Reading mutations in an antibody against a DUF721 protein

The target is a DUF721 domain-containing protein from Ignavibacteria, or possibly one domain of it.

Target sequence: MFKKFGDVFYSDPAFENIRKTIKNAEITEKFHEIFPGLEDHVTVTKFRNGALSLYVDNSVLKHELKTNDQLMINRINTWFKEEVVTEIKFVNKV

The binder is an antibody Fv, starting from: VH: QVHLQQSGAELLRPGTSVKMSCKASGYTSSLDPVGWTKQRPGHGLEWIGDILPIIDKTNYNEKFKGKATLTADKSSSTAYMQFSSLTSEDSAIYYCARSESFLRYPGAMHYWGQGTSVTVSS VL: DIILTQDELSNPVTSGESVSISCRSSKSLLNPAGENLLNWFLQRPGQSPQLLIYLGSIRYSGVSDRFSGSGSGTDFTLEISRVKAEDVGVYYCQQAYGTSRTFGGGTKLEIK

Predicted complex (target, then binder):
């Protein structure tokens, strides 16, 4: 069982998958801080391997977000100061 | 380039209501908020609220809840603000403003209308 | 709940000088992405407000490079170099953190 060492844990290449898993959980939790005001209509359903899956219950909003998905990706990656999201998927079910 | 045209000046009696408009021309997105600001003569700027037209989501300054009603008509690119139960303290210039991009520049109001002057007299 | 305080300028400013306008927030305006959610506006006499600076320090398109924004968290400054007659008006800071908005009380710039 490995102990975490602050700077060693965050800089060590051997722990890269663990660091990405921690960021994946943060993206799901932080989405509505990044995009305030959409809480009633947008749900994060999954985040895996750089793909962020969203359920959007309003079809006009879904179209606008899909058309502007690169702006959303840029905003998220700026928030985390790292390329964490590479694509956004729009799913039909929660 | 976006231009915001507001409705004309209003002279009103106490206890009545007013509905003013803010029409956008040029490129706009219904995802970009429209905000409203009050300025009494000799006073500073006071935020009233904003509306996100795509989903009709409103945010109000607590002072204006129940007083101001924000609506939007996406098909005409026009936002509206209605004030109820007018008093002399509602005599002011009311500005609309619009963000360039909700998804890129949080909270900045890039385009401003010319203002609608409201005078409430008895 | 966020209160913005702007100091008054004590005297009119001589044309060609530089001036600094302060804005202090009761809460930090720095978000987790390192952005300062503070805007600066100029309202010239008889005109609508116009955006000068957003995100604390980014000059809006078409704004003269004589204007610069600085500061972080709770303390912000708008600097105006080589003040001109066209700079006369009231300068407002505005916080845009989350879904609420608050303007500062304004700082009047006069020349002479």
């Amino acid at each position: 069982m490995f102990k975490k060492f602050g700077d060693v844990f965050y800089s060590d290449p051997a722990f890269e998958n663990i660091r990405k898993t921690i960021k994946n959980a943060e993206i799901t939790e932080k989405f509505h801080e990044i995009f305030p005001g959409l809480e009633d209509h947008v749900t994060v359903t999954k985040f895996r391997n750089g793909a962020l899956s969203l359920y959007v219950d309003n079809s006009v909003l879904k179209h606008e977000l899909k058309t502007n998905d690169q702006l959303m990706i840029n905003r998220i990656n700026t928030w985390f100061k790292e390329e964490v999201v590479t694509e956004i998927k729009f799913v039909n079910k929660v | 380039q976006v231009h915001l045209q507001q409705s004309g000046a209003e002279l009103l009696r106490p206890g009545t209501s007013v509905k003013m408009s803010c029409k956008a021309s040029g490129y706009t997105s219904s995802l970009d908020p429209v905000g409203w600001t009050k300025q009494r003569p000799g006073h500073g700027l006071e935020w009233i609220g904003d509306i996100l037209p795509i989903i009709d989501k409103t945010n109000y300054n607590e002072k204006f809840k129940g007083k101001a009603t924000l609506t939007a008509d996406k098909s005409s690119s026009t936002a509206y603000m209605q004030f109820s139960s007018l008093t002399s303290e509602d005599s002011a210039i009311y500005y609309c403003a619009r963000s360039e991009s909700f998804l890129r520049y949080p909270g900045a109001m890039h385009y401003w209308g010319q203002g609608t002057s409201v005078t409430v007299s008895s | 709940d966020i209160i913005l305080t702007q100091d008054e300028l004590s005297n009119p400013v001589t044309s060609g000088e530089s001036v600094s306008i302060s804005c202090r927030s009761s809460k930090s305006l720095l978000n987790p992405a390192g952005e300062n959610l503070l805007n600066w506006f100029l309202q010239r006499p008889g005109q609508s407000p116009q955006l000068l600076i957003y995100l604390g320090s980014i000059r809006y398109s078409g704004v003269s490079d004589r204007f610069s924004g600085s500061g972080s968290g709770t303390d912000f400054t708008l600097e105006i170099s080589r003040v001109k007659a066209e700079d006369v008006g009231v300068y407002y800071c505005q916080q845009a953190y989350g879904t609420s908005r608050t303007f500062g009380g304004g700082t009047k710039l006069e020349i002479k």

Numbering runs sequentially along each chain. Residues marked heavy or light are the antibody's; all others are the target's. Every structure and outcome here is computed, and only experiment could confirm them.

The site combines a helical surface, including V60, L61, E64, L65, N68, L71, M72, R75 and W79, with loop residues such as F35, G37, L38 and H41. Initially, CDR-H2 lies against L61 and its neighbors, CDR-H3 reaches from L38 to R75, and CDR-L1 meets R75 and W79. Each mutant is compared with the parent, the best design so far.

Problem. What do heavy L52I and heavy I55L do in CDR-H2?

Solution. The prediction is essentially unchanged, and the parent stays. Heavy 52 trades a glancing contact with L38 for packing against G37, while heavy 55 keeps H41 and L61. Both swaps preserve size and hydrophobicity, which may explain the tolerance.

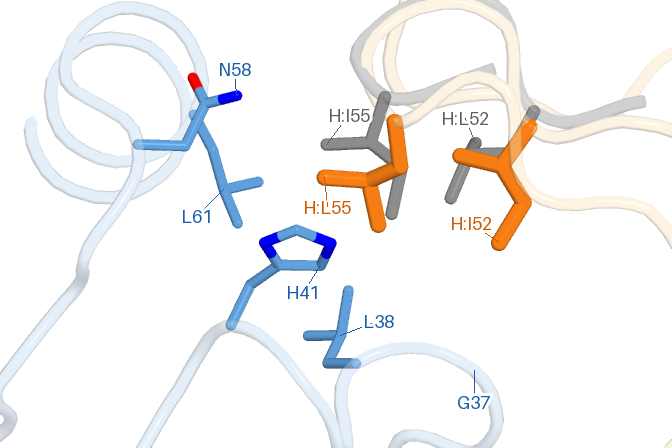
Heavy L52I and I55L near target G37, L38, H41 and L61, with old side chains gray, new ones orange and target residues blue. Only one of the repeated predictions is pictured each time, with dashes for its possible hydrogen bonds; the text counts only contacts that most of the models share.

Problem. How do light P32R and light E35K fare in CDR-L1?

Solution. They bring a large predicted loss, with no reliable pose. In the parent, light P32 rests on W79 and light E35 forms a salt bridge with R75. Placing two positive charges near that arginine plausibly causes repulsion.

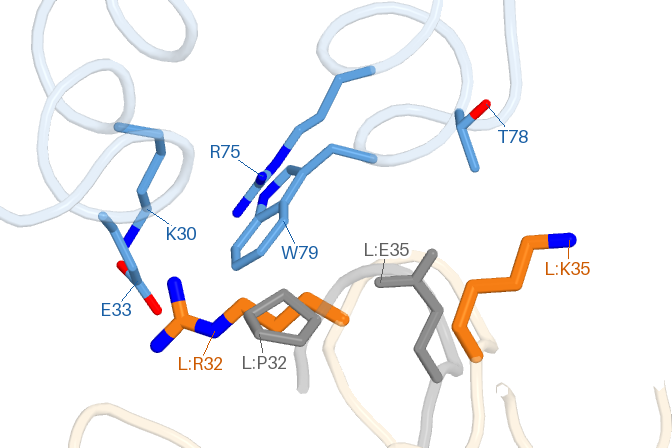
Light P32R and E35K near target E33, R75, T78 and W79.

Problem. What follows from light A96S and light S100P in CDR-L3?

Solution. The mutant ranks better and becomes the parent. Neither position holds a steady target contact before or after. Proline might stiffen the loop, but the contacts offer no explanation.

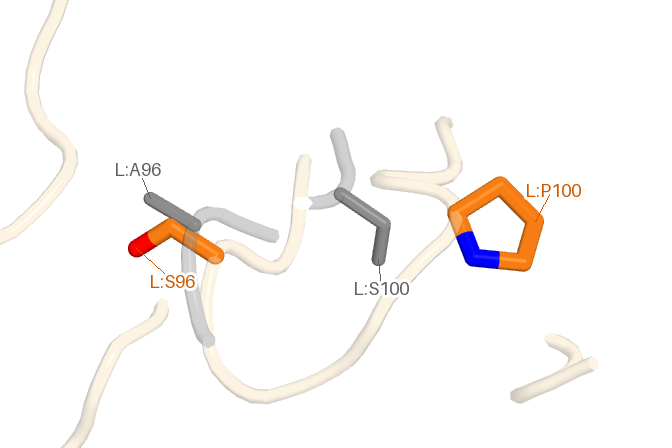
Light A96S and S100P, with no target residue close enough to draw.

Problem. What happens with heavy P33I in CDR-H1 and light Y60L in CDR-L2?

Solution. This pair comes out ahead in the prediction and is carried forward. Neither position steadily touches the target, yet heavy S30 now packs against and hydrogen-bonds to E64, and heavy R104 meets L71. Removing proline may let CDR-H1 settle differently, though neither mutation is isolated.

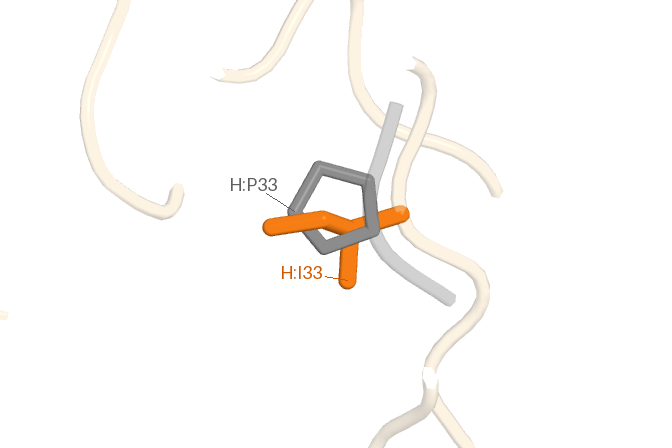
Heavy P33I, with no target residue within drawing range.

Problem. How does the parent respond to heavy S30K and light N31F?

Solution. The pair is predicted to weaken binding greatly. Lysine still touches E64 but loses serine's hydrogen bond, despite its complementary charge. Phenylalanine packs on W79, which asparagine only grazed. R75 loses its salt bridge with light E35 and gains hydrogen bonds to the backbone of heavy F102 and L103, apparently a poor trade.

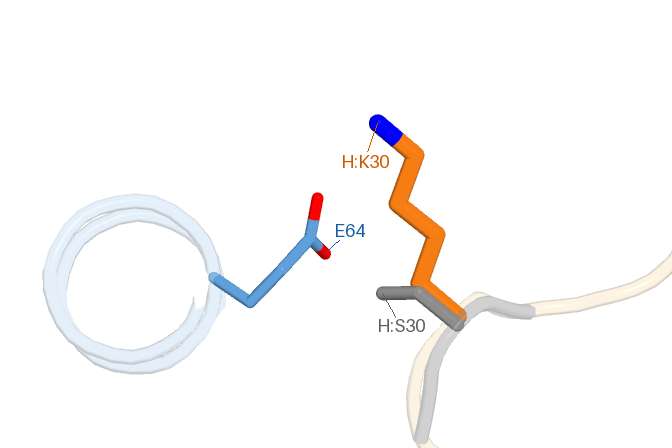
Heavy S30K beside target E64.

Problem. What about heavy L103I in CDR-H3 with the reversion light L60Y?

Solution. The mutant ranks worse. Isoleucine keeps F35 and M72 and adds L71, but loses L65 and N68; branching nearer the backbone may fit this hydrophobic patch less well. Heavy P106 gains R75 and light A33 loses T78. Light 60 has no steady contact, but could contribute indirectly.

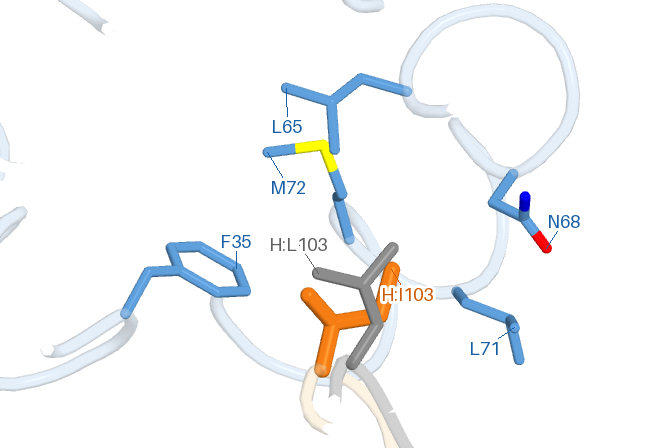
Heavy L103I among target F35, L65, N68, L71 and M72.

Problem. What is the effect of heavy L31N and heavy I54T?

Solution. The mutant falls far behind in the prediction and has no dependable pose. Heavy L31 had packed against E64, and heavy I54 against V60, L61 and E64. Polar replacements probably cover this surface poorly, since even glutamate has a hydrocarbon stem to pack against.

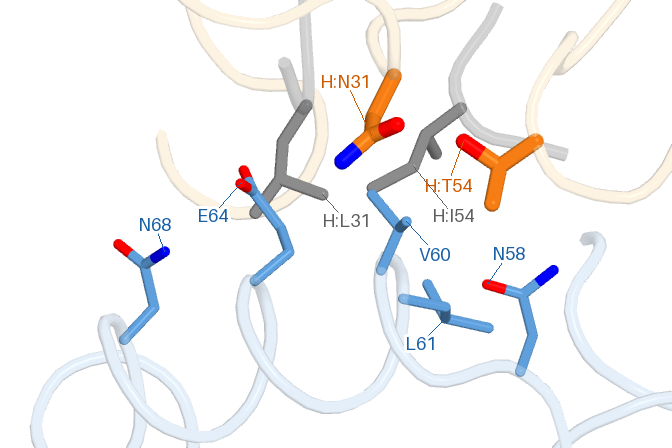
Heavy L31N and I54T near target V60, L61, E64 and N68.

Problem. How do heavy I54Y and heavy I55H compare with the parent?

Solution. They rank far worse, and the placement is uncertain. The two isoleucines shared L61, with heavy I54 also reaching V60 and E64, and heavy I55 reaching H41. Flat, partly polar rings may not fit where these aliphatic side chains sat.

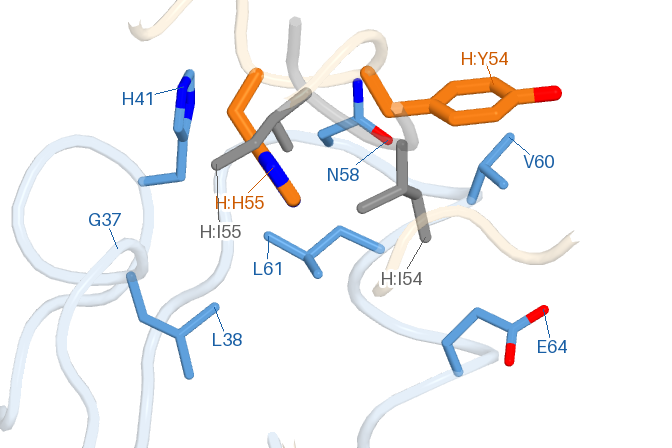
Heavy I54Y and I55H near target H41, V60, L61 and E64.

Problem. What comes of heavy T28I in CDR-H1, light I58N in CDR-L2 and the reversion light S96A?

Solution. The result is a large predicted loss. None of these positions makes a steady target contact in either form. Heavy L103 loses L65, hinting at an indirect shift, but the contacts leave the size of the drop unexplained.

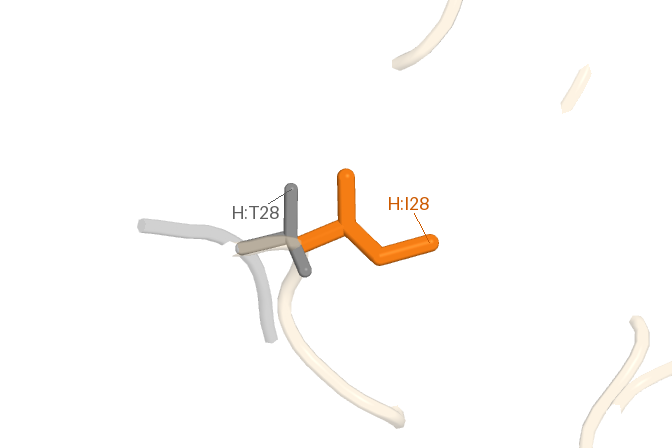
Heavy T28I, with no target residue near enough to show.

Problem. What if heavy T28I is paired with heavy R104D in CDR-H3?

Solution. The mutant ranks about level, so the parent is retained. Heavy 28 still lacks steady contacts. Arginine packed on L71, whereas aspartate only brushes L71 and R75. Heavy L103 picks up L71 and releases N68, perhaps compensating. This tolerance suggests that the light mutations drove the previous loss.

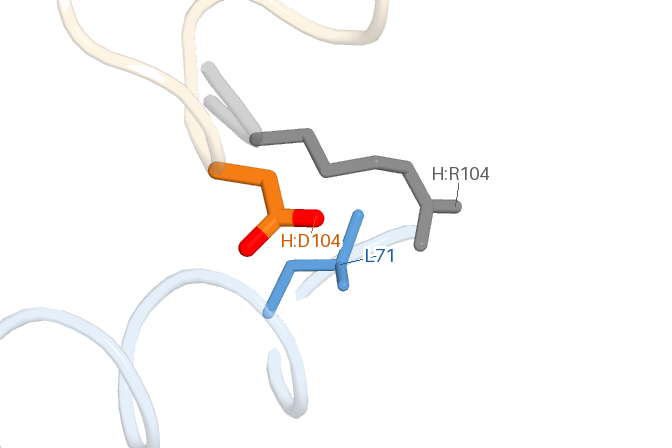
Heavy R104D beside target L71.

Problem. How do heavy F102W in CDR-H3 and light G34Y in CDR-L1 perform?

Solution. They are predicted to impair binding severely. Tryptophan keeps F35 and L38 but loses P36. Where glycine skimmed K81, tyrosine packs on R75, which also gains contacts with light A33 and the heavy R104 backbone but loses the light E35 salt bridge. Heavy L103 leaves L65, and light A33 leaves T78. The added bulk probably displaces the loops.

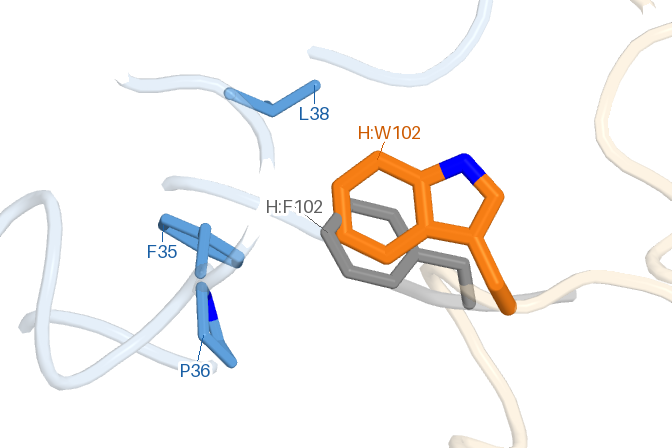
Heavy F102W near target F35, P36 and L38.

Problem. What do heavy I54V and heavy I55L do together?

Solution. They rank far worse. The shorter valine keeps V60 and L61 but no longer reaches E64. Leucine retains H41 and L61 and adds N58, while light A33 loses T78. Because heavy I55L was tolerated in an earlier pair, the valine is the likelier cause.

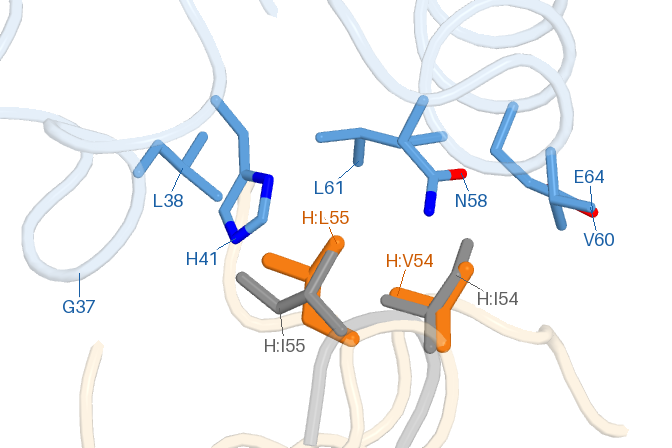
Heavy I54V and I55L near target H41, N58, V60, L61 and E64.

Problem. What results from heavy I54Y with heavy L103R?

Solution. The predicted loss is large, and no trustworthy pose emerges. Heavy I54 had covered V60, L61 and E64, and heavy L103 had covered F35, L65, N68 and M72. A bulky ring at the first patch and a charge at the second could each disrupt packing.

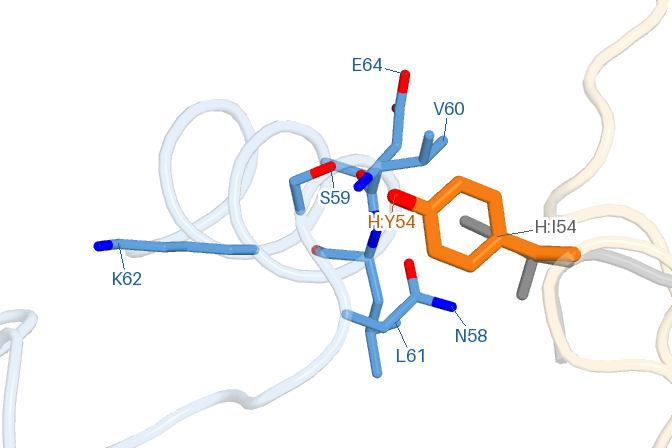
Heavy I54Y near target V60, L61 and E64, with the mutant laid onto the parent's pose.

Problem. How does the design fare with heavy L31S and light E35D?

Solution. It comes out far behind in the prediction. Serine keeps leucine's contact with E64 and adds a hydrogen bond, but heavy S30 lets go of E64. Aspartate preserves the R75 salt bridge. Heavy L103 loses M72, while its backbone hydrogen-bonds to R75 and heavy R104 does so to N68. The shorter side chains may shift the interface, giving up packing that new hydrogen bonds cannot replace.

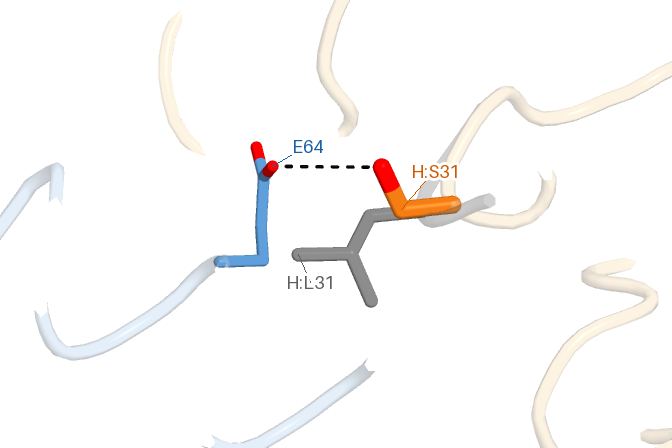
Heavy L31S beside target E64, with the parent laid onto the mutant's pose.

Problem. What follows from heavy S30Y, heavy L103G and light G34Y?

Solution. The mutant ranks far worse and cannot be placed with confidence. Glycine removes the side chain that met F35, L65, N68 and M72. The tyrosines replace small residues beside E64 and K81, so both a cavity and crowding are plausible.

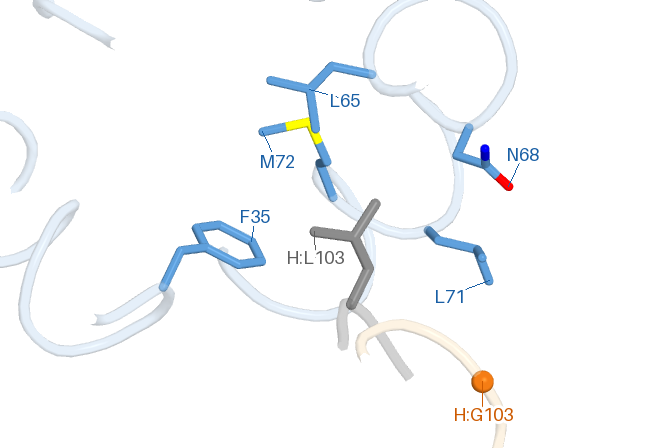
Heavy L103G near target F35, L65, N68, L71 and M72, with the mutant laid onto the parent's pose.

Problem. What happens with heavy F102M and heavy H110K in CDR-H3, plus light T99L in CDR-L3?

Solution. They yield a predicted gain, and this mutant becomes the parent. Methionine keeps F35 and L38 while giving up P36; its flexible, nonpolar chain may suit that loop. The other positions make no steady target contact before or after, and the credit cannot be divided among the three.

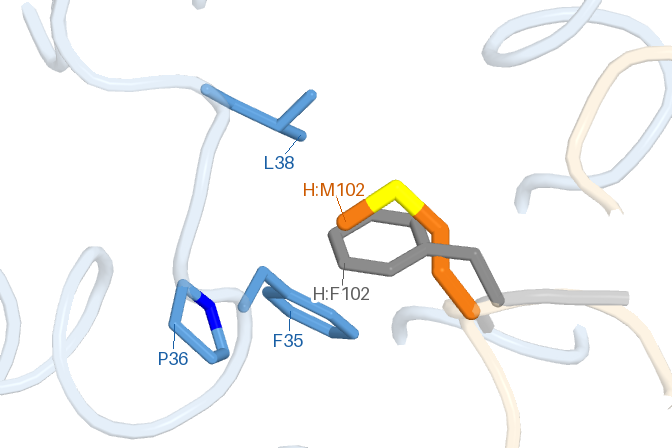
Heavy F102M near target F35, P36 and L38.

Problem. What is the effect of heavy L103F and heavy P106I in CDR-H3?

Solution. They are predicted to weaken binding. Phenylalanine meets the same residues as leucine: F35, L65, N68, L71 and M72. Heavy 106 only grazes R75 either way. Heavy L31 gains N68 but heavy M102 loses F35, suggesting that the ring or the loss of proline disturbs the loop.

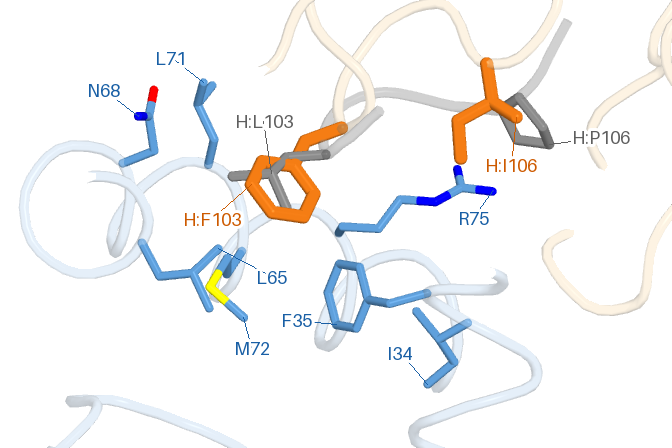
Heavy L103F and P106I near target F35, L65, N68, L71, M72 and R75.

Problem. How do heavy R104M and light N31A fare?

Solution. They rank far worse. Methionine keeps arginine's L71 contact and adds a backbone hydrogen bond to R75, while alanine loses asparagine's faint contacts with R75 and W79. These changes explain little. Since heavy R104D was tolerated earlier, light N31 may matter, perhaps by shaping CDR-L1.

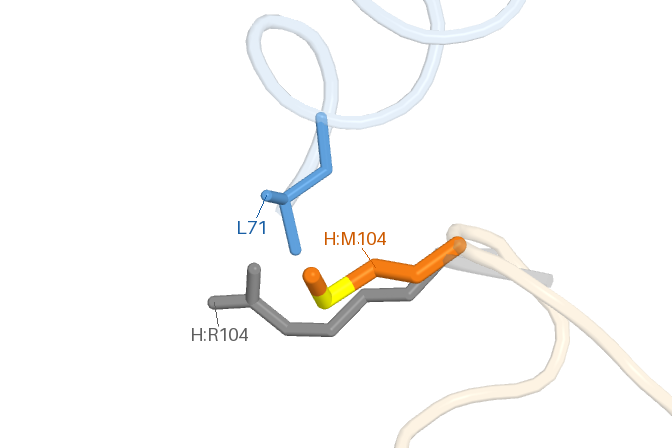
Heavy R104M beside target L71.

The best design carries heavy P33I, F102M and H110K with light Y60L, A96S, T99L and S100P. It ranks far better than the start, with a confidently predicted interface.

Final sequence: VH: QVHLQQSGAELLRPGTSVKMSCKASGYTSSLDIVGWTKQRPGHGLEWIGDILPIIDKTNYNEKFKGKATLTADKSSSTAYMQFSSLTSEDSAIYYCARSESMLRYPGAMKYWGQGTSVTVSS VL: DIILTQDELSNPVTSGESVSISCRSSKSLLNPAGENLLNWFLQRPGQSPQLLIYLGSIRLSGVSDRFSGSGSGTDFTLEISRVKAEDVGVYYCQQSYGLPRTFGGGTKLEIK

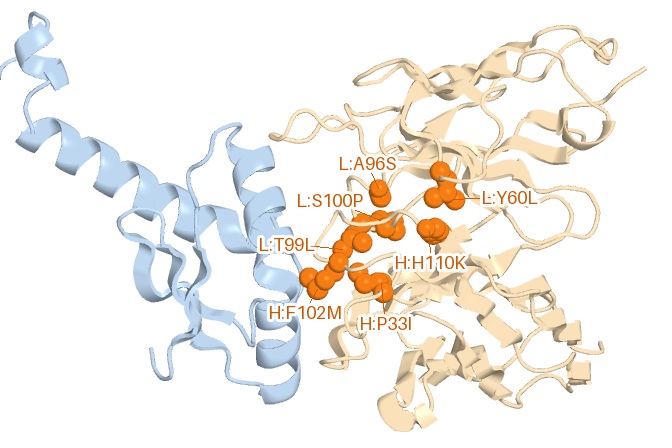
The final complex, with the target pale blue, the binder pale orange and side chains that differ from the start as orange spheres.

The predictions favor well-fitted aliphatic side chains on this target's hydrophobic patches: leucine at heavy 103 against F35, L65, L71 and M72, isoleucine at heavy 54 against V60, L61 and E64, and isoleucine or leucine at heavy 55 against H41 and L61. Methionine at heavy 102 serves F35 and L38, and light P32 and A33 cover W79. The favored partners for E64 are a hydrogen-bonding serine at heavy 30 and leucine at heavy 31, while R75 pairs with glutamate at light 35.

Although mutations were always tested in combination, the predictions argue against reshaping heavy 54 or 103, replacing light N31, enlarging heavy S30 or light G34, and putting positive charge at light 32 and 35. Extra hydrogen bonds to R75 are no sign of progress here. Positions without steady target contacts deserve attention, since they account for six of the seven retained mutations.